Nanobody design against a Chloroflexota DinB-like protein

An aspartate, one helical turn from an isoleucine, marked the centre of a mostly helical site on the target, a DinB-like domain-containing protein from unclassified Chloroflexota. The binder was a nanobody. All structures and outcomes here are a model's predictions, and none was verified by experiment.

The target sequence, possibly one domain of the protein: MHTRDEAWGALDSGFKTFMDTMGQLTEEELTSRPVVGKWSVKDVVAHVWSLMEEAARTVKAWDGRRPWQEGVAFDDEWNERHVREKEALALIAVVDGLTGAHRQLMHLLDVAEDEALAVVAKDPKGEEMPLVDYFYAMAQYYNDHVNDLKAYQDHCLECD

The starting nanobody: QVQLVESGGGLVQAGGSLRLSCAASGSTVDINLMGWYRQAPGKQRDFLAVIIWEDFTFYADSVKGRFTISRDNAKNTAYLQMNSLKVEDTAVYYCAASLIDERGTLYWGQGTQVTVSS

Predicted complex (target, then binder):
């Protein structure tokens, strides 16, 4: 079981790295070029925004019985639907959405009691863990998408 | 319920500098994002720069290296330092802000005119 400080540090580091990596891209790279399948960086940000909002809902419902919304699968259909719901928003509105959702998740970690962080429940994928480890696991969504962005950035830097 | 007031616009010679300010007031308990856009006559409103919290900044490619955004959270005020101004920077400059509890929604100021003469 991770500590509160380990989960906090992982989320903070993952978020900061994601934001810094995105900030190195040009405006065209952020909005026009596909980086994951058909998704632009803007679409990736919308996706991560949606994941962090669902994470906050999962955390609020973490009671050892039913820690996640029934029917949330995080499959390709769920992911695509939530990206499409945000496609009309400007890039900066999508970035605002992610940063706000991240701040909410960090606040939930800050105010959670130590006893609550130790409660074991099933996450949305059905995996049992204490709540603090769920917070820690959410940092991996930042890290995974950082790797996708860096792979595309390296390719484009070599396209000249 | 946030009001944004831009100031610092005016006439400046090409190659010159100008500093814009945007003060937020009203129910501004938690502003997340503050930013700057501009609109030239007959054109769409273009993104320029944004600052999220104290240190995450993003710039449009056209202004990188010339414009710098900064923010004073105690005063709920954002600043845009504009250097090496060009005639094509002539536009009405708009401040934007978001609130943490209204994700994806931007509030806008009334704008301030910037005119760059050759």
């Amino acid at each position: 079981m991770h500590t509160r400080d380990e989960a906090w540090g992982a989320l903070d580091s993952g978020f900061k790295t994601f934001m810094d990596t995105m900030g190195q891209l040009t405006e065209e790279e952020l909005t026009s070029r596909p980086v994951v399948g058909k998704w632009s960086v803007k679409d990736v940000v919308a996706h991560v925004w949606s994941l962090m909002e669902e994470a906050a809902r999962t955390v609020k419902a973490w009671d050892g019985r039913r820690p996640w919304q029934e029917g949330v699968a995080f499959d390709d259909e769920w992911n695509e639907r939530h990206v499409r719901e945000k496609e009309a928003l400007a890039l900066i509105a999508v970035v605002d959405g992610l940063t706000g959702a991240h701040r909410q998740l960090m606040h939930l970690l800050d105010v959670a009691e130590d006893e609550a962080l130790a409660v074991v429940a099933k996450d949305p994928k059905g995996e049992e863990m204490p709540l603090v480890d769920y917070f820690y696991a959410m940092a991996q969504y930042y890290n995974d998408h950082v790797n996708d962005l860096k792979a595309y950035q390296d390719h484009c830097l070599e396209c000249d | 319920q946030v009001q944004l007031v831009e100031s610092g616009g005016g006439l400046v010679q090409a190659g010159g500098s100008l500093r814009l300010s945007c003060a937020a007031s009203g129910s501004t308990v938690d502003i997340n994002l503050m930013g700057w856009y501009r609109q030239a006559p007959g054109k769409q409103r273009d993104f320029l720069a944004v600052i999220i919290w104290e240190d995450f900044t993003f710039y449009a490619d056209s202004v990188k290296g010339r414009f710098t955004i900064s923010r004073d959270n105690a005063k709920n005020t954002a600043y845009l330092q504009m250097n090496s101004l060009k005639v094509e920077d002539t536009a009405v400059y708009y401040c934007a802000a978001s609130l943490i509890d209204e994700r994806g929604t931007l509030y806008w100021g009334q704008g301030t005119q910037v005119t760059v003469s050759s």

Numbering runs sequentially along each chain and follows no antibody scheme. At the start, the target's aspartate, D96, was hydrogen bonded to binder N32, S98 and G104, while target I92 lay against binder L33, F47 and V50. Each round altered the best design so far, called the incumbent.

Round 1 made the CDR3 changes S98->E and R103->K, and the variant was far less likely to bind, by the model. No reliable pose emerged. Binder S98 had hydrogen bonded to target D96, while binder R103 had formed a salt bridge with target E53 and a hydrogen bond to Q104. Glutamate probably repelled D96, and lysine offers fewer hydrogen bonds than arginine, but their effects could not be separated.

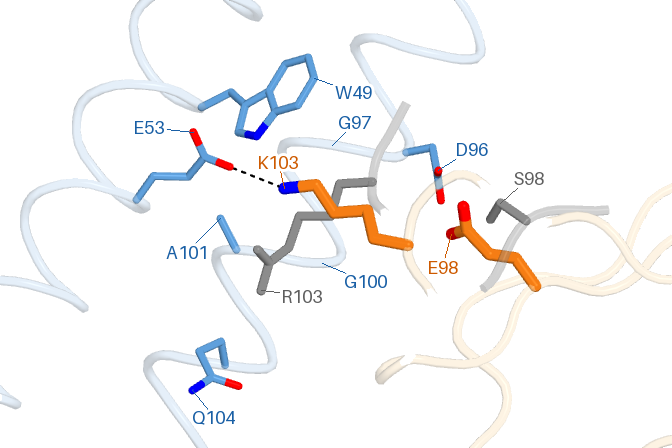
S98->E and R103->K near target E53, D96 and Q104, with old side chains gray, new ones orange and target residues blue. Here and below, any dashes link polar atoms that lie close in one sampled model; only those that persist from model to model count as bonds in the text.

In round 2, W53->Y in CDR2 was predicted to bind better and became the incumbent. Tyrosine kept the tryptophan's contacts with target F15 and R103. Binder F58 gained packing on target V95, though binder E54 came near the like-charged target D12. The smaller ring may have let the loop settle more closely.

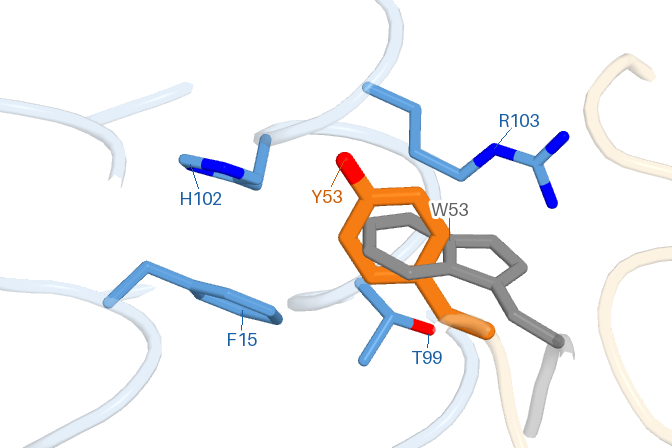
W53->Y beside target F15 and R103.

Round 3 paired L33->N in CDR1 with Y59->A in CDR2, and the modelled interface deteriorated sharply. Asparagine replaced the leucine's packing on target D96 with hydrogen bonds to D96 and T99, while alanine lost the tyrosine's faint contact with target E27. Binder F56 and F58 came away from target F15 and V95, respectively. The new polar bonds apparently did not make up for lost packing, though either change could have been responsible. Both were dropped.

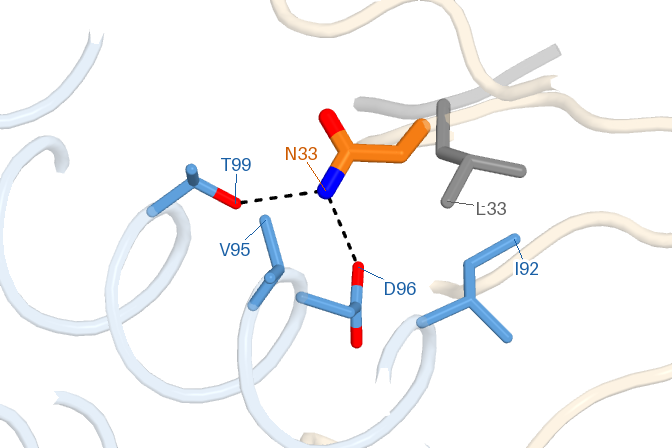
L33->N among target I92, V95, D96 and T99.

L33->V, in round 4, was expected to reduce affinity and was set aside. Valine still rested on target D96, and binder Y37 and F47 gained contacts with target I92 and L91. However, binder I31 lost its backbone hydrogen bond to target R103, and binder F56 left target F15. The shorter side chain may have shifted contact toward the framework at the loops' expense.

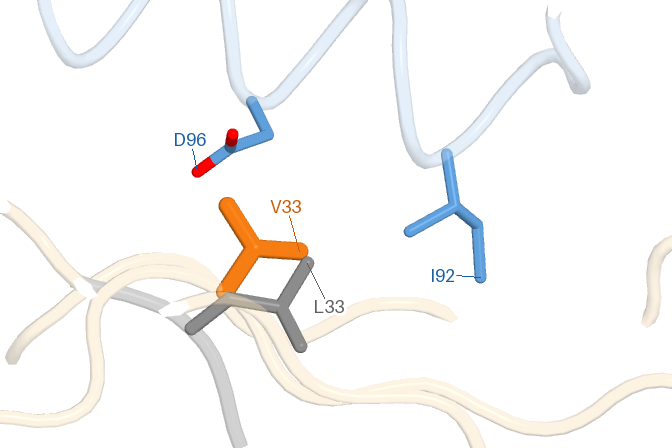
L33->V next to target I92 and D96.

Round 5 tested I52->V in CDR2, which was predicted to bind worse, so the incumbent stayed. Isoleucine had reached both V95 and T99 on the target, whereas valine, a carbon shorter, reached only T99. That lost hydrophobic contact may have mattered in this design, despite new packing of binder Y37 on target I92.

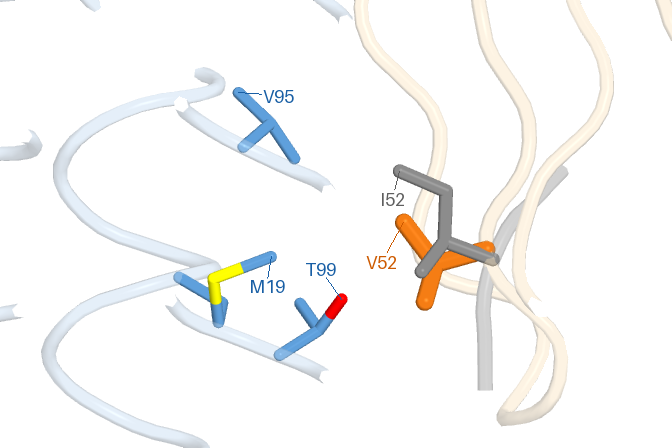
I52->V with target M19, V95 and T99.

With Y53->L and R103->G in round 6, the model made binding much less likely, and neither was kept. Leucine held on to target R103 but missed F15. Glycine removed the binder arginine's salt bridge to target E53 and its hydrogen bond to Q104. Losing that charged anchor was a plausible cause, although the round did not isolate it.

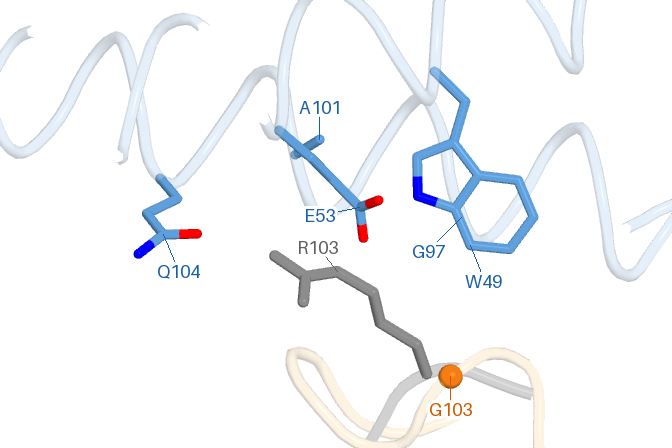
Binder R103->G opposite target E53 and Q104.

Round 7 combined I52->T with L106->F in CDR3. The pair was expected to enhance affinity and gave a new incumbent. Binder L106 had made no lasting contact, but phenylalanine lay against target I92 and D96. Threonine, like valine before it, kept target T99 and lost V95. At target F15, binder E54 took the place of Y53 and F56, and it also moved clear of target D12. The added aromatic packing was an attractive explanation, but neither change was tested alone.

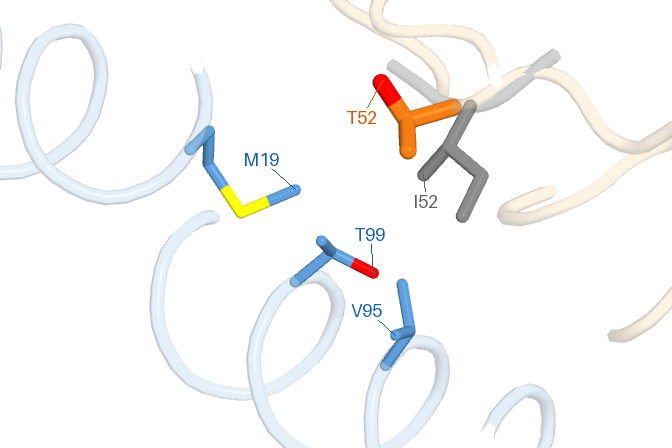
I52->T near target M19, V95 and T99.

Round 8 introduced L33->Y and Y53->R, a combination predicted to bind far worse and not retained. The leucine had sat against target D96 and the tyrosine against target R103, but the variant could not be placed with confidence. A ring at binder position 33 may have crowded the helix, and arginine at 53 could have been repelled by the target's arginine.

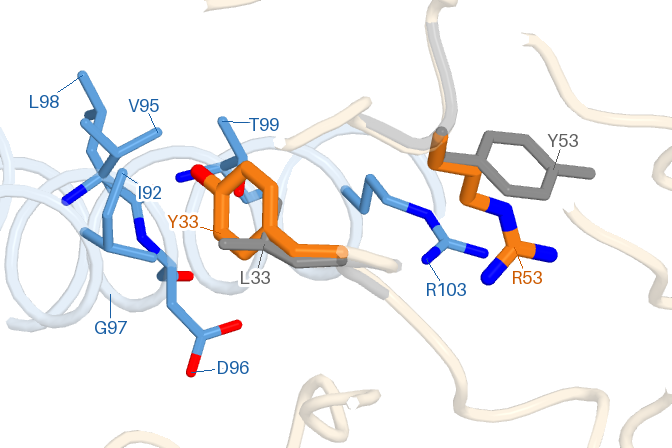
L33->Y and Y53->R, laid onto the earlier design's pose, near target D96, T99 and R103.

In round 9, I100->F in CDR3 left predicted affinity about the same, and isoleucine stayed. It had touched target G100, R103 and Q104, and phenylalanine kept the first two. The open surface over a glycine seemed to accept a larger hydrophobic group without rewarding it.

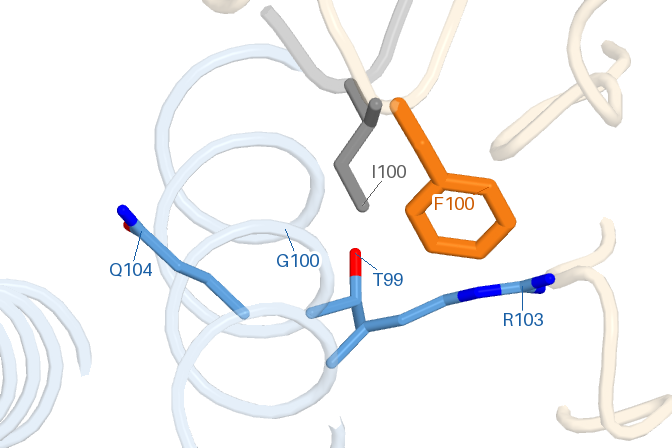
I100->F over target G100, R103 and Q104.

The modelled interface was essentially unchanged by Y53->F in round 10, so the incumbent kept its tyrosine. Both rings rested on target R103, suggesting that the hydroxyl contributed little.

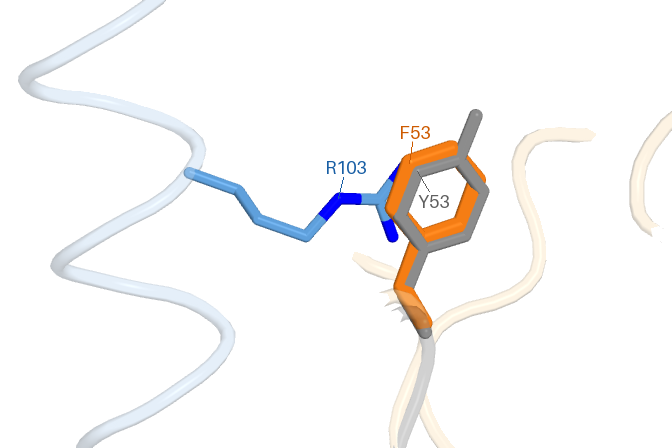
Y53->F against target R103.

Round 11 tried L33->R, which was expected to reduce affinity greatly and was discarded. Leucine had packed on target D96, while the arginine variant had no dependable pose. Opposite charges might seem a good match, but the long side chain probably lacked room beside an aspartate that already had hydrogen-bond partners.

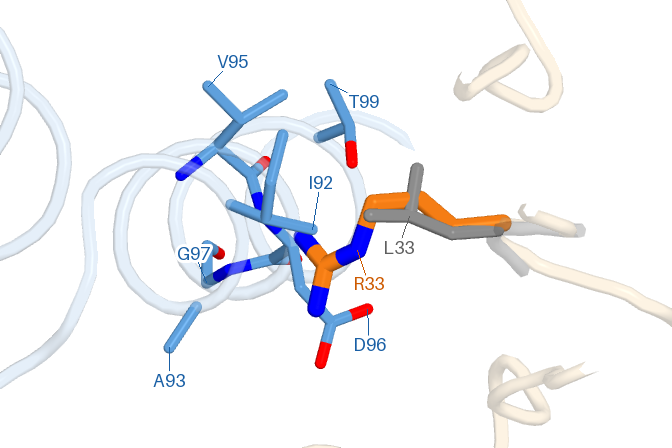
L33->R, laid onto the earlier design's pose, near target I92, D96 and T99.

Round 12 returned to L33->V, and the modelled interface improved, making this variant the incumbent. Valine touched target I92 as well as D96. Binder F47 gained target E27 and L91, and binder E54 left target F15 for a salt bridge with target R103, which lost its contacts with binder I31 and Y53. The same change had fared worse in round 4, before T52 and F106 were present. Those residues presumably altered how the binder settled around the smaller side chain, a reason to retest changes once their surroundings differ.

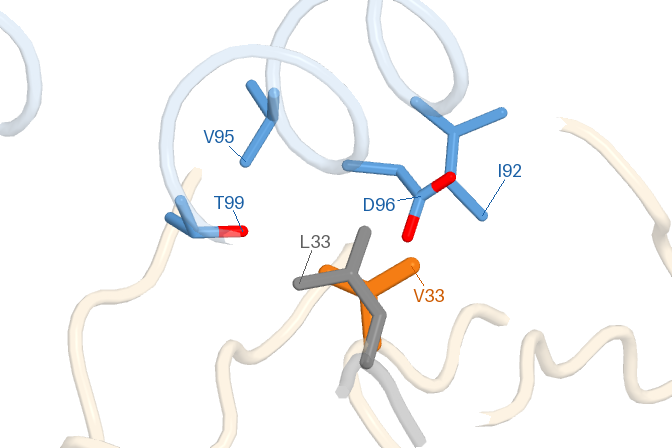
L33->V among target I92, V95, D96 and T99.

After V33->Y in round 13, the binder was far less likely to bind, by the model, and valine was retained. Its packing on target I92 and D96 gave way to an uncertain pose. Tyrosine was the only change this time, which strengthened the inference that the position had little room.

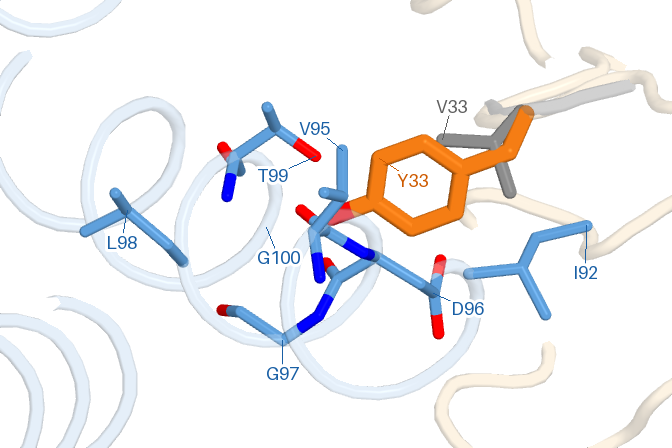
V33->Y, laid onto the earlier design's pose, near target I92, V95 and D96.

Round 14 made F58->S in CDR2, and predicted binding was much worse, leaving the incumbent in place. The ring had covered target M19, M22, G23 and V95, whereas serine only grazed L25 and L30. A small polar side chain probably left this hydrophobic patch unfilled.

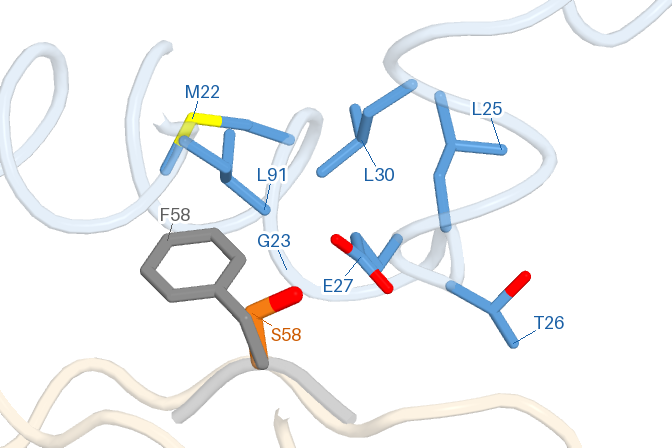
F58->S near target M22, G23, L25 and L30.

F58->L and F106->D, together in round 15, were expected to reduce affinity and were not adopted. Leucine kept only target M22 from the ring's patch. Aspartate merely brushed target A90, I92 and A93, where phenylalanine had packed on I92, A93 and D96. Binder Y59 also lost its backbone hydrogen bond with target E27, though binder Y37 gained one to the backbone of target I92. Reduced packing and a negative charge near D96 were both possible causes.

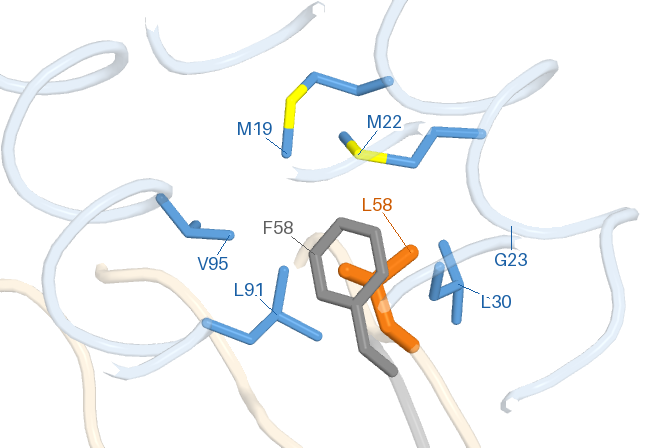
F58->L with target M19, M22, G23 and V95.

The best design overall was the incumbent from round 12, carrying L33->V, I52->T, W53->Y and L106->F. It was predicted to bind far better than the starting nanobody, with a confidently modelled interface.

Its sequence: QVQLVESGGGLVQAGGSLRLSCAASGSTVDINVMGWYRQAPGKQRDFLAVITYEDFTFYADSVKGRFTISRDNAKNTAYLQMNSLKVEDTAVYYCAASLIDERGTFYWGQGTQVTVSS

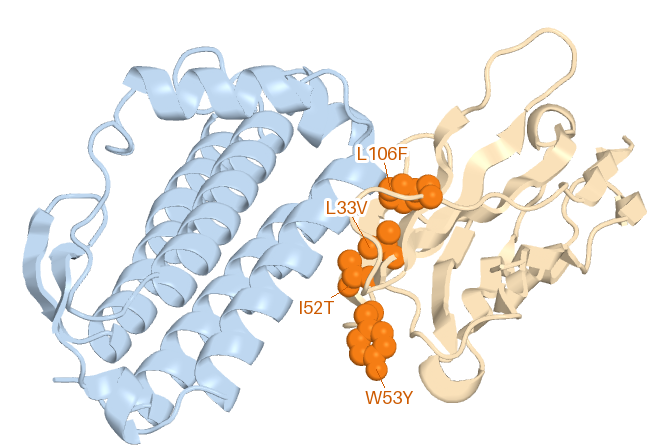
The whole final complex, with the target pale blue, the binder pale orange and side chains that differ from the start as orange spheres.

The predictions favored a binder that met target D96 with neutral hydrogen-bond donors, N32 and S98, and surrounded target I92 with nonpolar surface from V33, Y37, V50 and F106. Binder position 33 needed a compact aliphatic residue, with valine preferred only once T52 and F106 were present. An aromatic ring at binder position 58 suited target M19, M22, G23 and V95, with F56 packing alongside. Charge was best placed in the salt bridges from binder R103 to target E53 and from binder E54 to target R103. There was latitude for tyrosine or phenylalanine at binder position 53, and isoleucine or phenylalanine at 100. The clearest things to avoid were tyrosine or arginine at 33 and a small polar residue at 58. On the weaker evidence of paired changes, the model also disfavored acidic side chains near target D96 and replacing binder R103.